The target was the cell envelope integrity inner membrane protein TolA from Franconibacter.

Target sequence: MLAENYFKCGEVQMKYVIFGIIAFLTGCADKTDVGINNDIQAYTTGIRNAIIKVFEDLDSYHGRRCMLRLALNSDGSLNDVRSEGGDPALCEAAIAAVKEADLPEPPNERVYYLFQNVPLDFKP

Starting minibinder sequence: NNVFAFFGAGDGGGMSPERQRTMQAAMLLDMAFDALDEAGEKFSAGEIEAARRRLEAEFRRFQEDPEANADALIRLIEREMRKLQ

This is the structural model for those sequences.
């Protein structure tokens, strides 16, 4: 049955979102194909790229781990970053990279709400 | 080569399914809030606000320990979204 038959009424977009959530939870859809959350994926990719650009010796820490916690302001600027454990040398380098990075602005207030206090597991 | 993960979700190489679920939980919550924002014309404001408050409370637990609370958050999202069907 084509998806268009399910979406002929004024409730079409709500059904797509709810159906997408249920299909994702049951394993019926590839998690990379849940397109409604592209804003989060784009934002996290932007943060990752910004941090990696300033982290020149990343490969030298291969196999180590650092757990960070980031607090972000609504304009995307860094409010705070701290280590919650891990390899001390990696954590020091990771904190420096996060502070130096030109972090992207969250695309909307919902994404900001989700990322205003976010744990980040750093494992080169 | 993903070198870090938000909400404890791991890189693609060797991360357990449980760790990968933390990013999925955050993405699903964003979708759930969007669905609640759109549901307000079809459901009572009280029902929508109650659902939002339950999701926000579980999200705070998830923020404190994402790996431990990802499944609880995902199950709550499923329950709330099924009510909107």
């Amino acid at each position: 049955m084509l998806a268009e038959n399910y979406f002929k009424c004024g409730e079409v977009q709500m059904k797509y979102v709810i159906f997408g959530i249920i299909a994702f939870l049951t394993g019926c859809a590839d998690k990379t194909d849940v397109g409604i959350n592209n804003d989060i994926q784009a934002y996290t990719t932007g943060i990752r790229n910004a941090i990696i650009k300033v982290f020149e010796d990343l490969d030298s820490y291969h196999g180590r781990r650092c757990m960070l916690r980031l607090a972000l302001n609504s304009d995307g600027s860094l409010n705070d970053v701290r280590s919650e454990g891990g390899d001390p040398a990696l954590c020091e380098a990771a904190i420096a990279a996060v502070k130096e990075a030109d972090l992207p602005e969250p695309p909307n207030e919902r994404v900001y709400y989700l990322f205003q206090n976010v744990p980040l597991d750093f494992k080169p | 080569n993903n070198v870090f993960a938000f909400f404890g979700a791991g890189d693609g190489g060797g991360m357990s399914p449980e760790r990968q679920r933390t990013m999925q939980a955050a993405m699903l919550l964003d979708m759930a809030f969007d669905a609640l924002d759109e549901a307000g014309e079809k459901f009572s404001a009280g029902e929508i606000e109650a659902a939002r408050r339950r999701l926000e409370a579980e999200f705070r637990r998830f923020q404190e320990d994402p790996e431990a609370n990802a499944d609880a958050l995902i199950r709550l999202i499923e329950r709330e979204m099924r009510k909107l069907q």

All structures and binding outcomes here were predicted rather than measured, and experiments might show otherwise.

## Trial 1: Asp30

Given tryptophan in place of Asp30, the binder was predicted to bind worse than the starting design, which remained the incumbent. In the binder's first helix, the aspartate had touched target Ile40 and Leu114 and formed a salt bridge with Arg110. The variant could not be placed reliably, perhaps because the indole was too bulky.

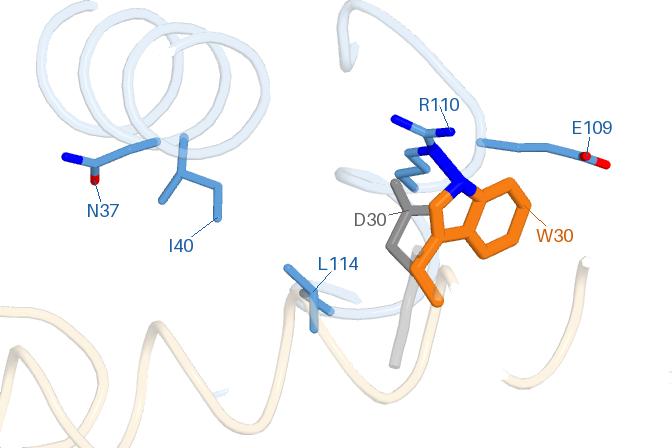
Tryptophan (orange) in place of binder Asp30 (gray), with target residues including Ile40, Arg110 and Leu114 in blue. The close-ups each come from a single predicted structure, whose polar contacts are dashed; only those that persist from model to model count as bonds in the text.

## Trial 2: Val3, Ala5 and Phe7

With proline in place of Val3, aspartate in place of Ala5 and leucine in place of Phe7, the modelled complex formed less readily. These positions, in and just beyond the binder's strand, had made backbone hydrogen bonds to target Lys123, Asp121 and Pro119, respectively. Proline lacks an amide hydrogen and may have disturbed this pairing, although no swap was isolated.

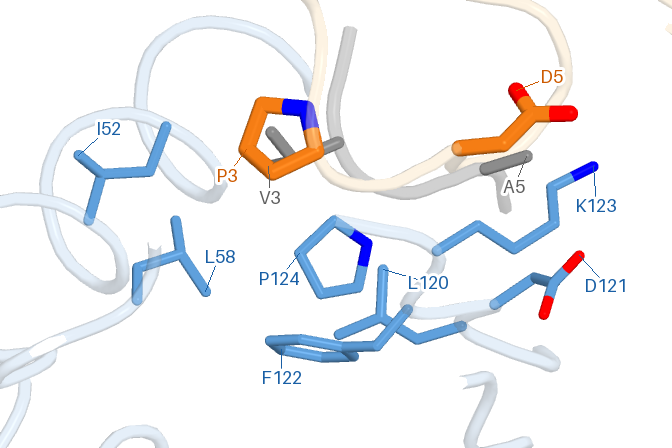
Proline and aspartate in place of binder Val3 and Ala5, with target Ile52, Asp121 and Lys123.

## Trial 3: Ala35

Relative to the incumbent, methionine in place of Ala35 weakened the predicted interaction. This first-helix alanine had only grazed target Val17, and the variant's placement was uncertain, so the contacts offered no explanation.

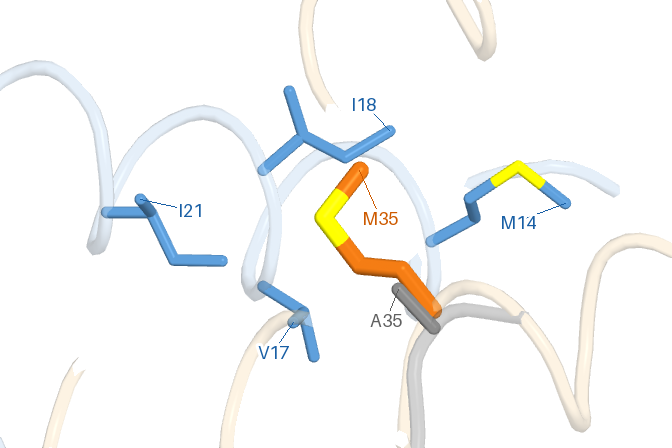
Methionine in place of binder Ala35, overlaid on the earlier pose, with target Met14, Val17 and Ile18.

## Trial 4: Phe4 and Ala5

This trial concerned glutamate in place of Phe4 and histidine in place of Ala5: predicted binding worsened. From the binder's strand, Phe4 had nestled among target Arg48, Ile51, Leu120 and Phe122. A carboxylate probably suited this largely nonpolar site poorly, though the histidine may also have contributed.

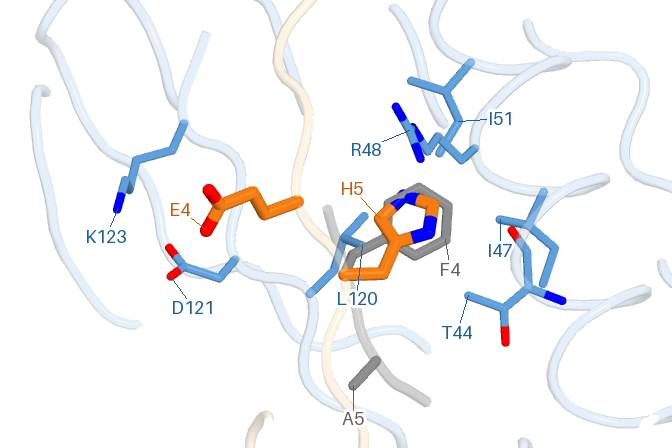
Glutamate and histidine in place of binder Phe4 and Ala5, with target Arg48, Ile51 and Asp121.

## Trial 5: Leu84

In the presence of valine in place of Leu84, computed binding appeared diminished. The leucine, at the end of the binder's third helix, had rested against target Ile18. Valine is shorter and less suited to helices, and either property might have mattered.

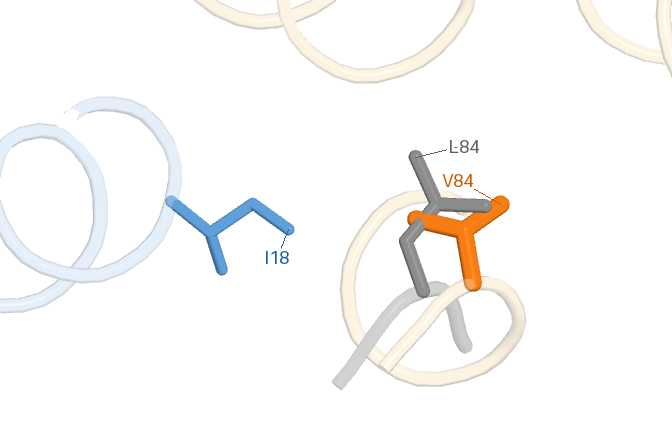
Valine in place of binder Leu84, overlaid on the earlier pose, with target Ile18.

## Trial 6: Val3 and Phe4

Given glutamate in place of Val3 and proline in place of Phe4, the binder was expected to bind worse. Its valine had touched target Ile52, Leu58, Phe122 and Pro124, and no dependable arrangement emerged for the variant. Proline removed the neighbouring aromatic ring and constrained the strand, a plausible cause that could not be separated from the glutamate.

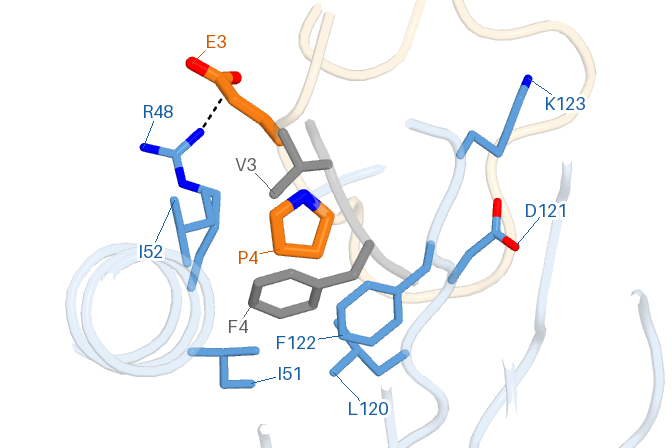
Glutamate and proline in place of binder Val3 and Phe4, with target Ile51, Ile52 and Phe122.

## Trial 7: Gln24

Upon introduction of methionine in place of Gln24, the modelled complex formed less readily. The glutamine, in the binder's first helix, had leaned on target Phe24. Methionine ordinarily suits an aromatic neighbour, so this contact did not account for the result.

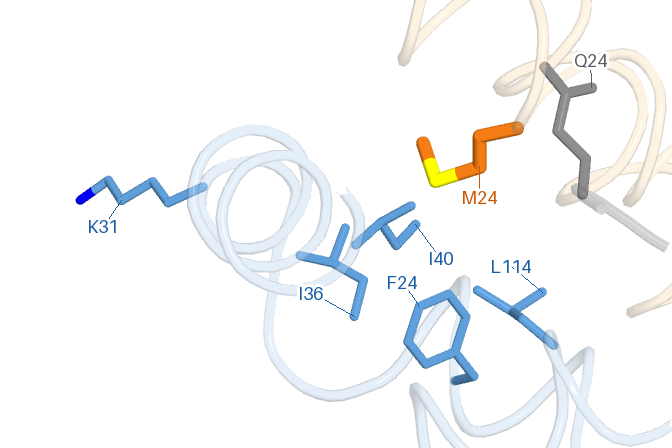
Methionine in place of binder Gln24, with target Phe24, Ile36 and Ile40.

## Trial 8: Phe4 and Ala5

Relative to the incumbent, glutamate in place of both Phe4 and Ala5 made the predicted interaction weaker. The binder again lost the ring that had met target Ile51, Leu120 and Phe122. Its position 5 had paired with the backbone of target Asp121, so repulsion between acids may have added to the cost.

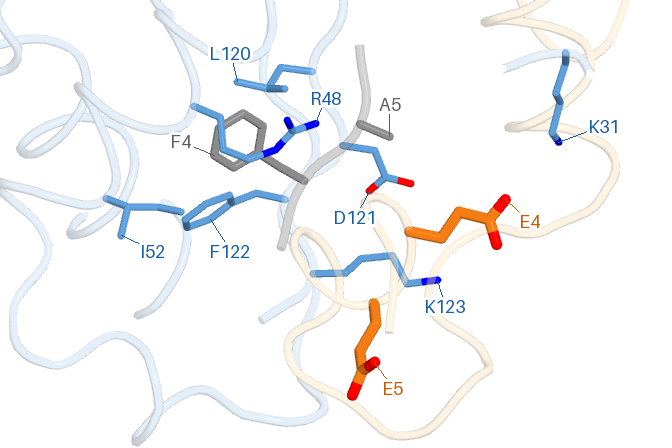
Glutamates in place of binder Phe4 and Ala5, overlaid on the earlier pose, with target Arg48, Asp121 and Phe122.

## Trial 9: Gln20, Glu56 and Arg82

The swaps here were isoleucine in place of Gln20, phenylalanine in place of Glu56 and lysine in place of Arg82: predicted binding worsened. Among these helical binder residues, Gln20 had no consistent partner, Glu56 had brushed target Tyr113, and Arg82 had lain against target Ile22. Such sparse contacts identified no cause.

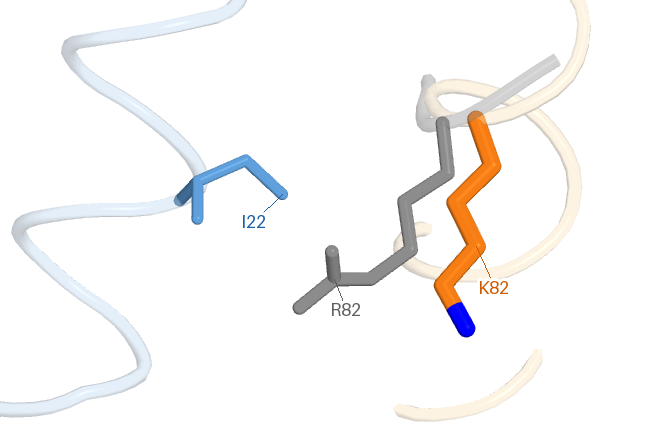
Lysine in place of binder Arg82, overlaid on the earlier pose, with target Ile22.

## Trial 10: Arg19, Lys42 and Glu78

With leucine in place of both Arg19 and Lys42, and aspartate in place of Glu78, computed binding appeared diminished. Binder Arg19 had formed a salt bridge with target Asp121, despite lying near target Arg65. The binder's loop residue Lys42 had met target Glu11 and Met14, and its third-helix Glu78 had met target Leu25. Removing positive charges near target acids was one possible cause.

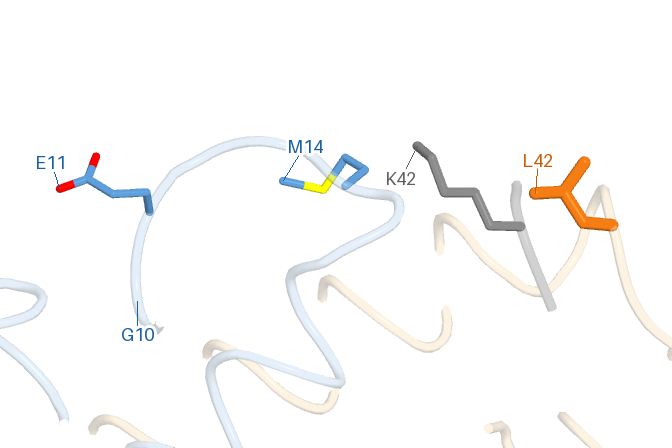
Leucine in place of binder Lys42, with target Gly10, Glu11 and Met14.

## Trial 11: Val3, Phe7 and Gln24

Given proline in place of Val3, leucine in place of Phe7 and methionine in place of Gln24, the binder was predicted to bind worse. The methionine had already been unfavourable alone. Strand pairing may also have suffered, as may the packing that binder Phe7 had supplied against target Phe115, Val118 and Pro119.

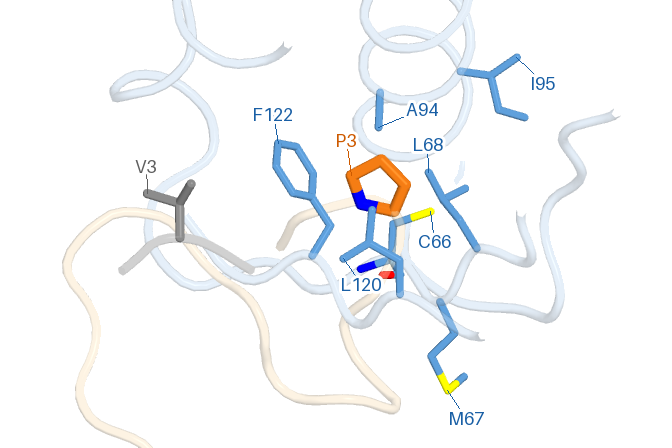
Proline in place of binder Val3, overlaid on the earlier pose, with target Leu68, Leu120 and Phe122.

## Trial 12: Met23

Upon introduction of glutamate in place of Met23, the modelled complex formed less readily. This first-helix methionine had made only glancing contact with target Ile40. A charge beside that nonpolar residue may have been costly, but the variant's position was too uncertain to tell.

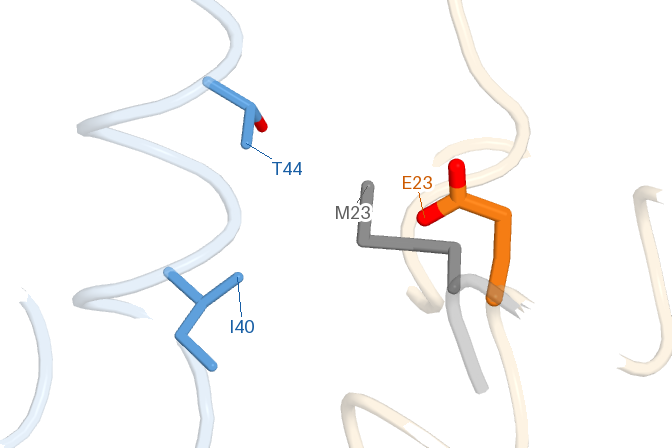
Glutamate in place of binder Met23, overlaid on the earlier pose, with target Ile40 and Thr44.

## Trial 13: Gln63

Compared with the incumbent, glutamate in place of Gln63 weakened the predicted interaction. From the binder's second helix, the glutamine had hydrogen-bonded to target Arg69 through its backbone and to the backbone of target Asn117 through its side chain. Glutamate has a similar shape but lacks the amide donor, which the latter bond may have required.

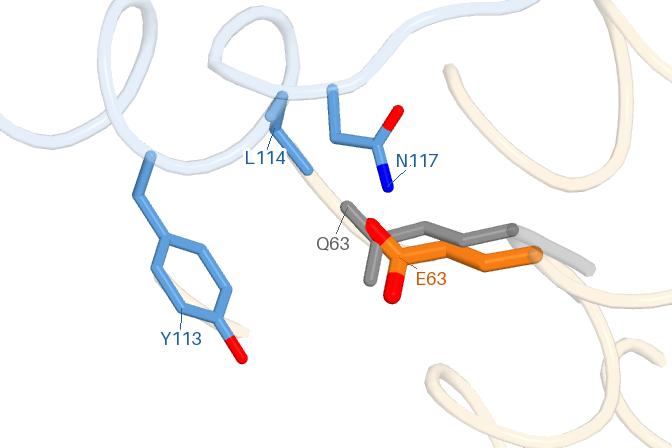
Glutamate in place of binder Gln63, overlaid on the earlier pose, with target Tyr113, Leu114 and Asn117.

## Trial 14: Arg19 and Leu28

This trial paired threonine in place of Arg19 with tyrosine in place of Leu28: predicted binding worsened. Within the binder's first helix, threonine could not preserve the salt bridge to target Asp121, while tyrosine put a larger, more polar group where leucine had met target Ile21, Phe24 and Leu25. Either could have been responsible.

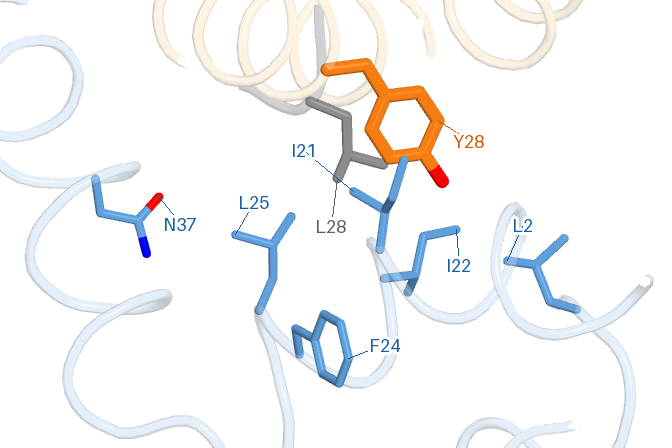
Tyrosine in place of binder Leu28, with target Ile21, Phe24 and Leu25.

## Trial 15: Ala5, Gln24 and Ala26

With arginine in place of Ala5, leucine in place of Gln24 and tyrosine in place of Ala26, computed binding appeared diminished. Binder Ala5 had paired with target Asp121, Gln24 had touched target Phe24, and Ala26 had just reached target Ile40 and Leu114. Enlarging both alanines may have crowded the interface, though no trustworthy pose was available to confirm this.

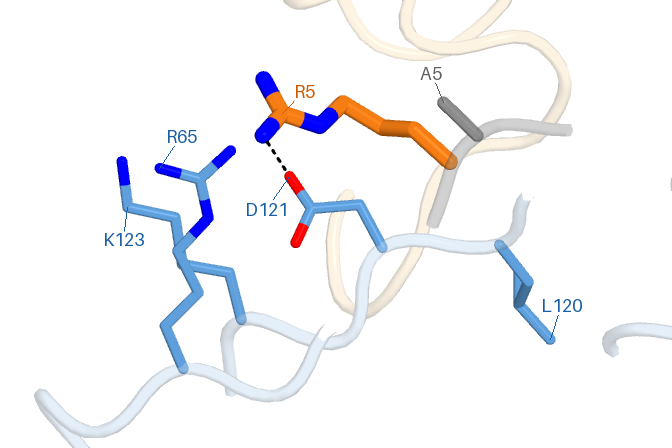
Arginine in place of binder Ala5, with target Arg65, Asp121 and Lys123.

## Trial 16: Leu28

Given methionine in place of Leu28, the binder was expected to bind worse, leaving the starting design as the incumbent. Since the side chain stayed nonpolar, leucine's branched shape may have fitted target Ile21, Phe24 and Leu25 better than a flexible chain did.

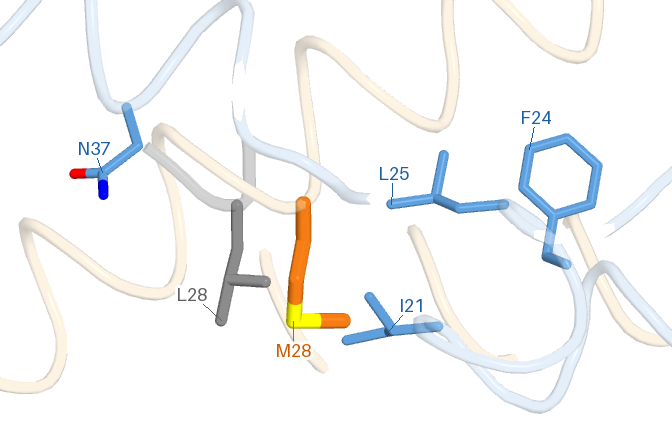
Methionine in place of binder Leu28, with target Ile21, Phe24 and Leu25.

## Trial 17: Met27 and Asp30

Upon introduction of isoleucine in place of Met27 and leucine in place of Asp30, the modelled complex formed far more readily, and this variant became the incumbent. Binder Ile27 still touched target Asn37 but lost the backbone hydrogen bond to it and the contact with Gln41. Binder Leu30 gave up the salt bridge to target Arg110 and lay against Ile36, Ile40, Arg110 and Leu114.

This mostly hydrophobic patch plausibly preferred a medium-sized aliphatic group to either aspartate or tryptophan, although neither swap was tested alone. Elsewhere, binder Ala26 and Ala35 settled against target Leu114 and Val17, while binder Leu28 and Arg82 parted from target Leu25 and Ile22, respectively.

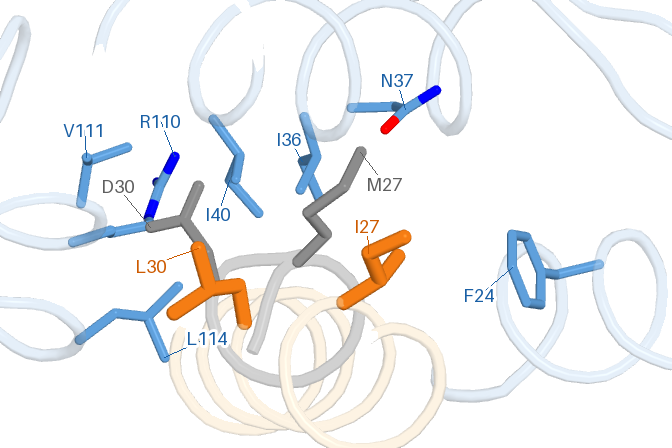
Isoleucine and leucine in place of binder Met27 and Asp30, with target Ile36, Asn37, Ile40, Arg110 and Leu114.

## Trial 18: Met31

Relative to the new incumbent, lysine in place of Met31 strengthened the predicted interaction and was carried forward. The first-helix methionine had been touching target Gly20, Ile21 and Ile36. Lysine instead formed salt bridges with target Asp30 and Asp33, lay along Asp33 and hydrogen-bonded to the backbone of Gly20. Charge complementarity probably outweighed the lost nonpolar contacts, including that of binder Ala35 with target Val17.

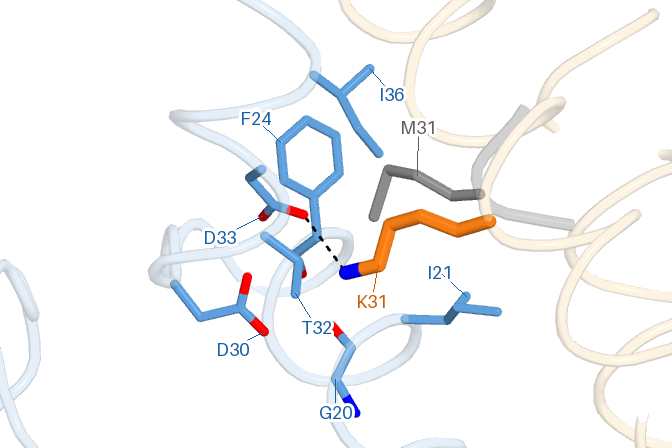
Lysine in place of binder Met31, with target Gly20, Asp30 and Asp33.

## Trial 19: Val3, Ile27 and Glu56

The swaps here were aspartate in place of Val3, valine in place of Ile27 and aspartate in place of Glu56: predicted binding improved, and all were kept. Binder Asp3 lost valine's packing against target Ile52, Leu58 and Phe122 but made a backbone hydrogen bond with Lys123 that the incumbent lacked. Binder Val27 kept isoleucine's contacts with target Asp33, Ile36 and Asn37 while losing Phe24. Binder Asp56 hydrogen-bonded to target Tyr113, which glutamate had scarcely touched. These hydrogen bonds may have helped, but no single swap could be credited.

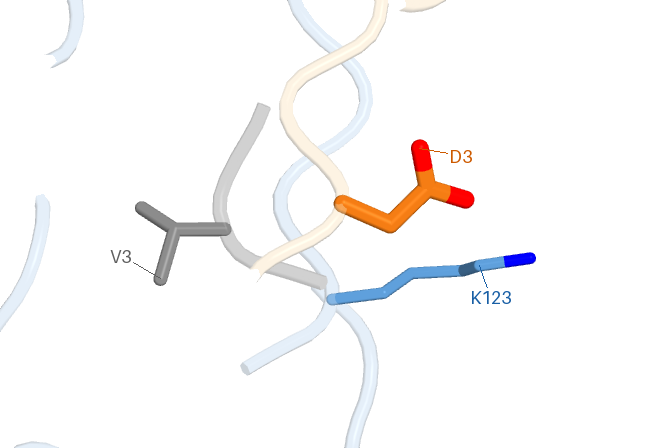
Aspartate in place of binder Val3, with target Lys123 and the old binder overlaid on the new pose.

## The resulting design

The best design came from trial 19 and carried Asp3, Val27, Leu30, Lys31 and Asp56. It was predicted to bind far better than the start, with a confidently modelled interface.

Final sequence: NNDFAFFGAGDGGGMSPERQRTMQAAVLLLKAFDALDEAGEKFSAGEIEAARRRLDAEFRRFQEDPEANADALIRLIEREMRKLQ

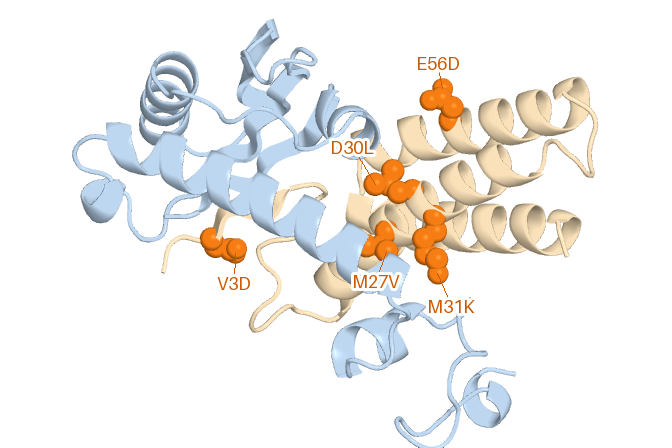
The whole final complex, with the target pale blue, the binder pale orange and side chains that differ from the start as orange spheres.

The predictions favoured a binder strand and adjoining loop whose backbone at positions 3, 5 and 7 paired with target Lys123, Asp121 and Pro119. Aromatic side chains supplied the packing: binder Phe4 against target Ile51, Leu120 and Phe122, and binder Phe6 and Phe7 around target Phe115 and Val118. Position 3 did not have to be hydrophobic.

Along the binder's first helix, they favoured compact aliphatic residues at 27 and 30 over the surface around target Ile36 and Leu114, and a positive charge at 31 facing target Asp30 and Asp33. Binder Asp34 and Asp37, never varied, formed salt bridges with target Arg110. Target Tyr113 was met by the rings of binder Phe33 and Phe59 and a short acid at 56, while an amide at 63 reached target Asn117.

The predictions disfavoured tryptophan at binder position 30, glutamate at 23 or 63, methionine at 24, 28 or 35, and valine at 84, each tested only in the starting design. They also argued against proline in the strand and against replacing Phe4 or Phe7, although that evidence came entirely from combined swaps.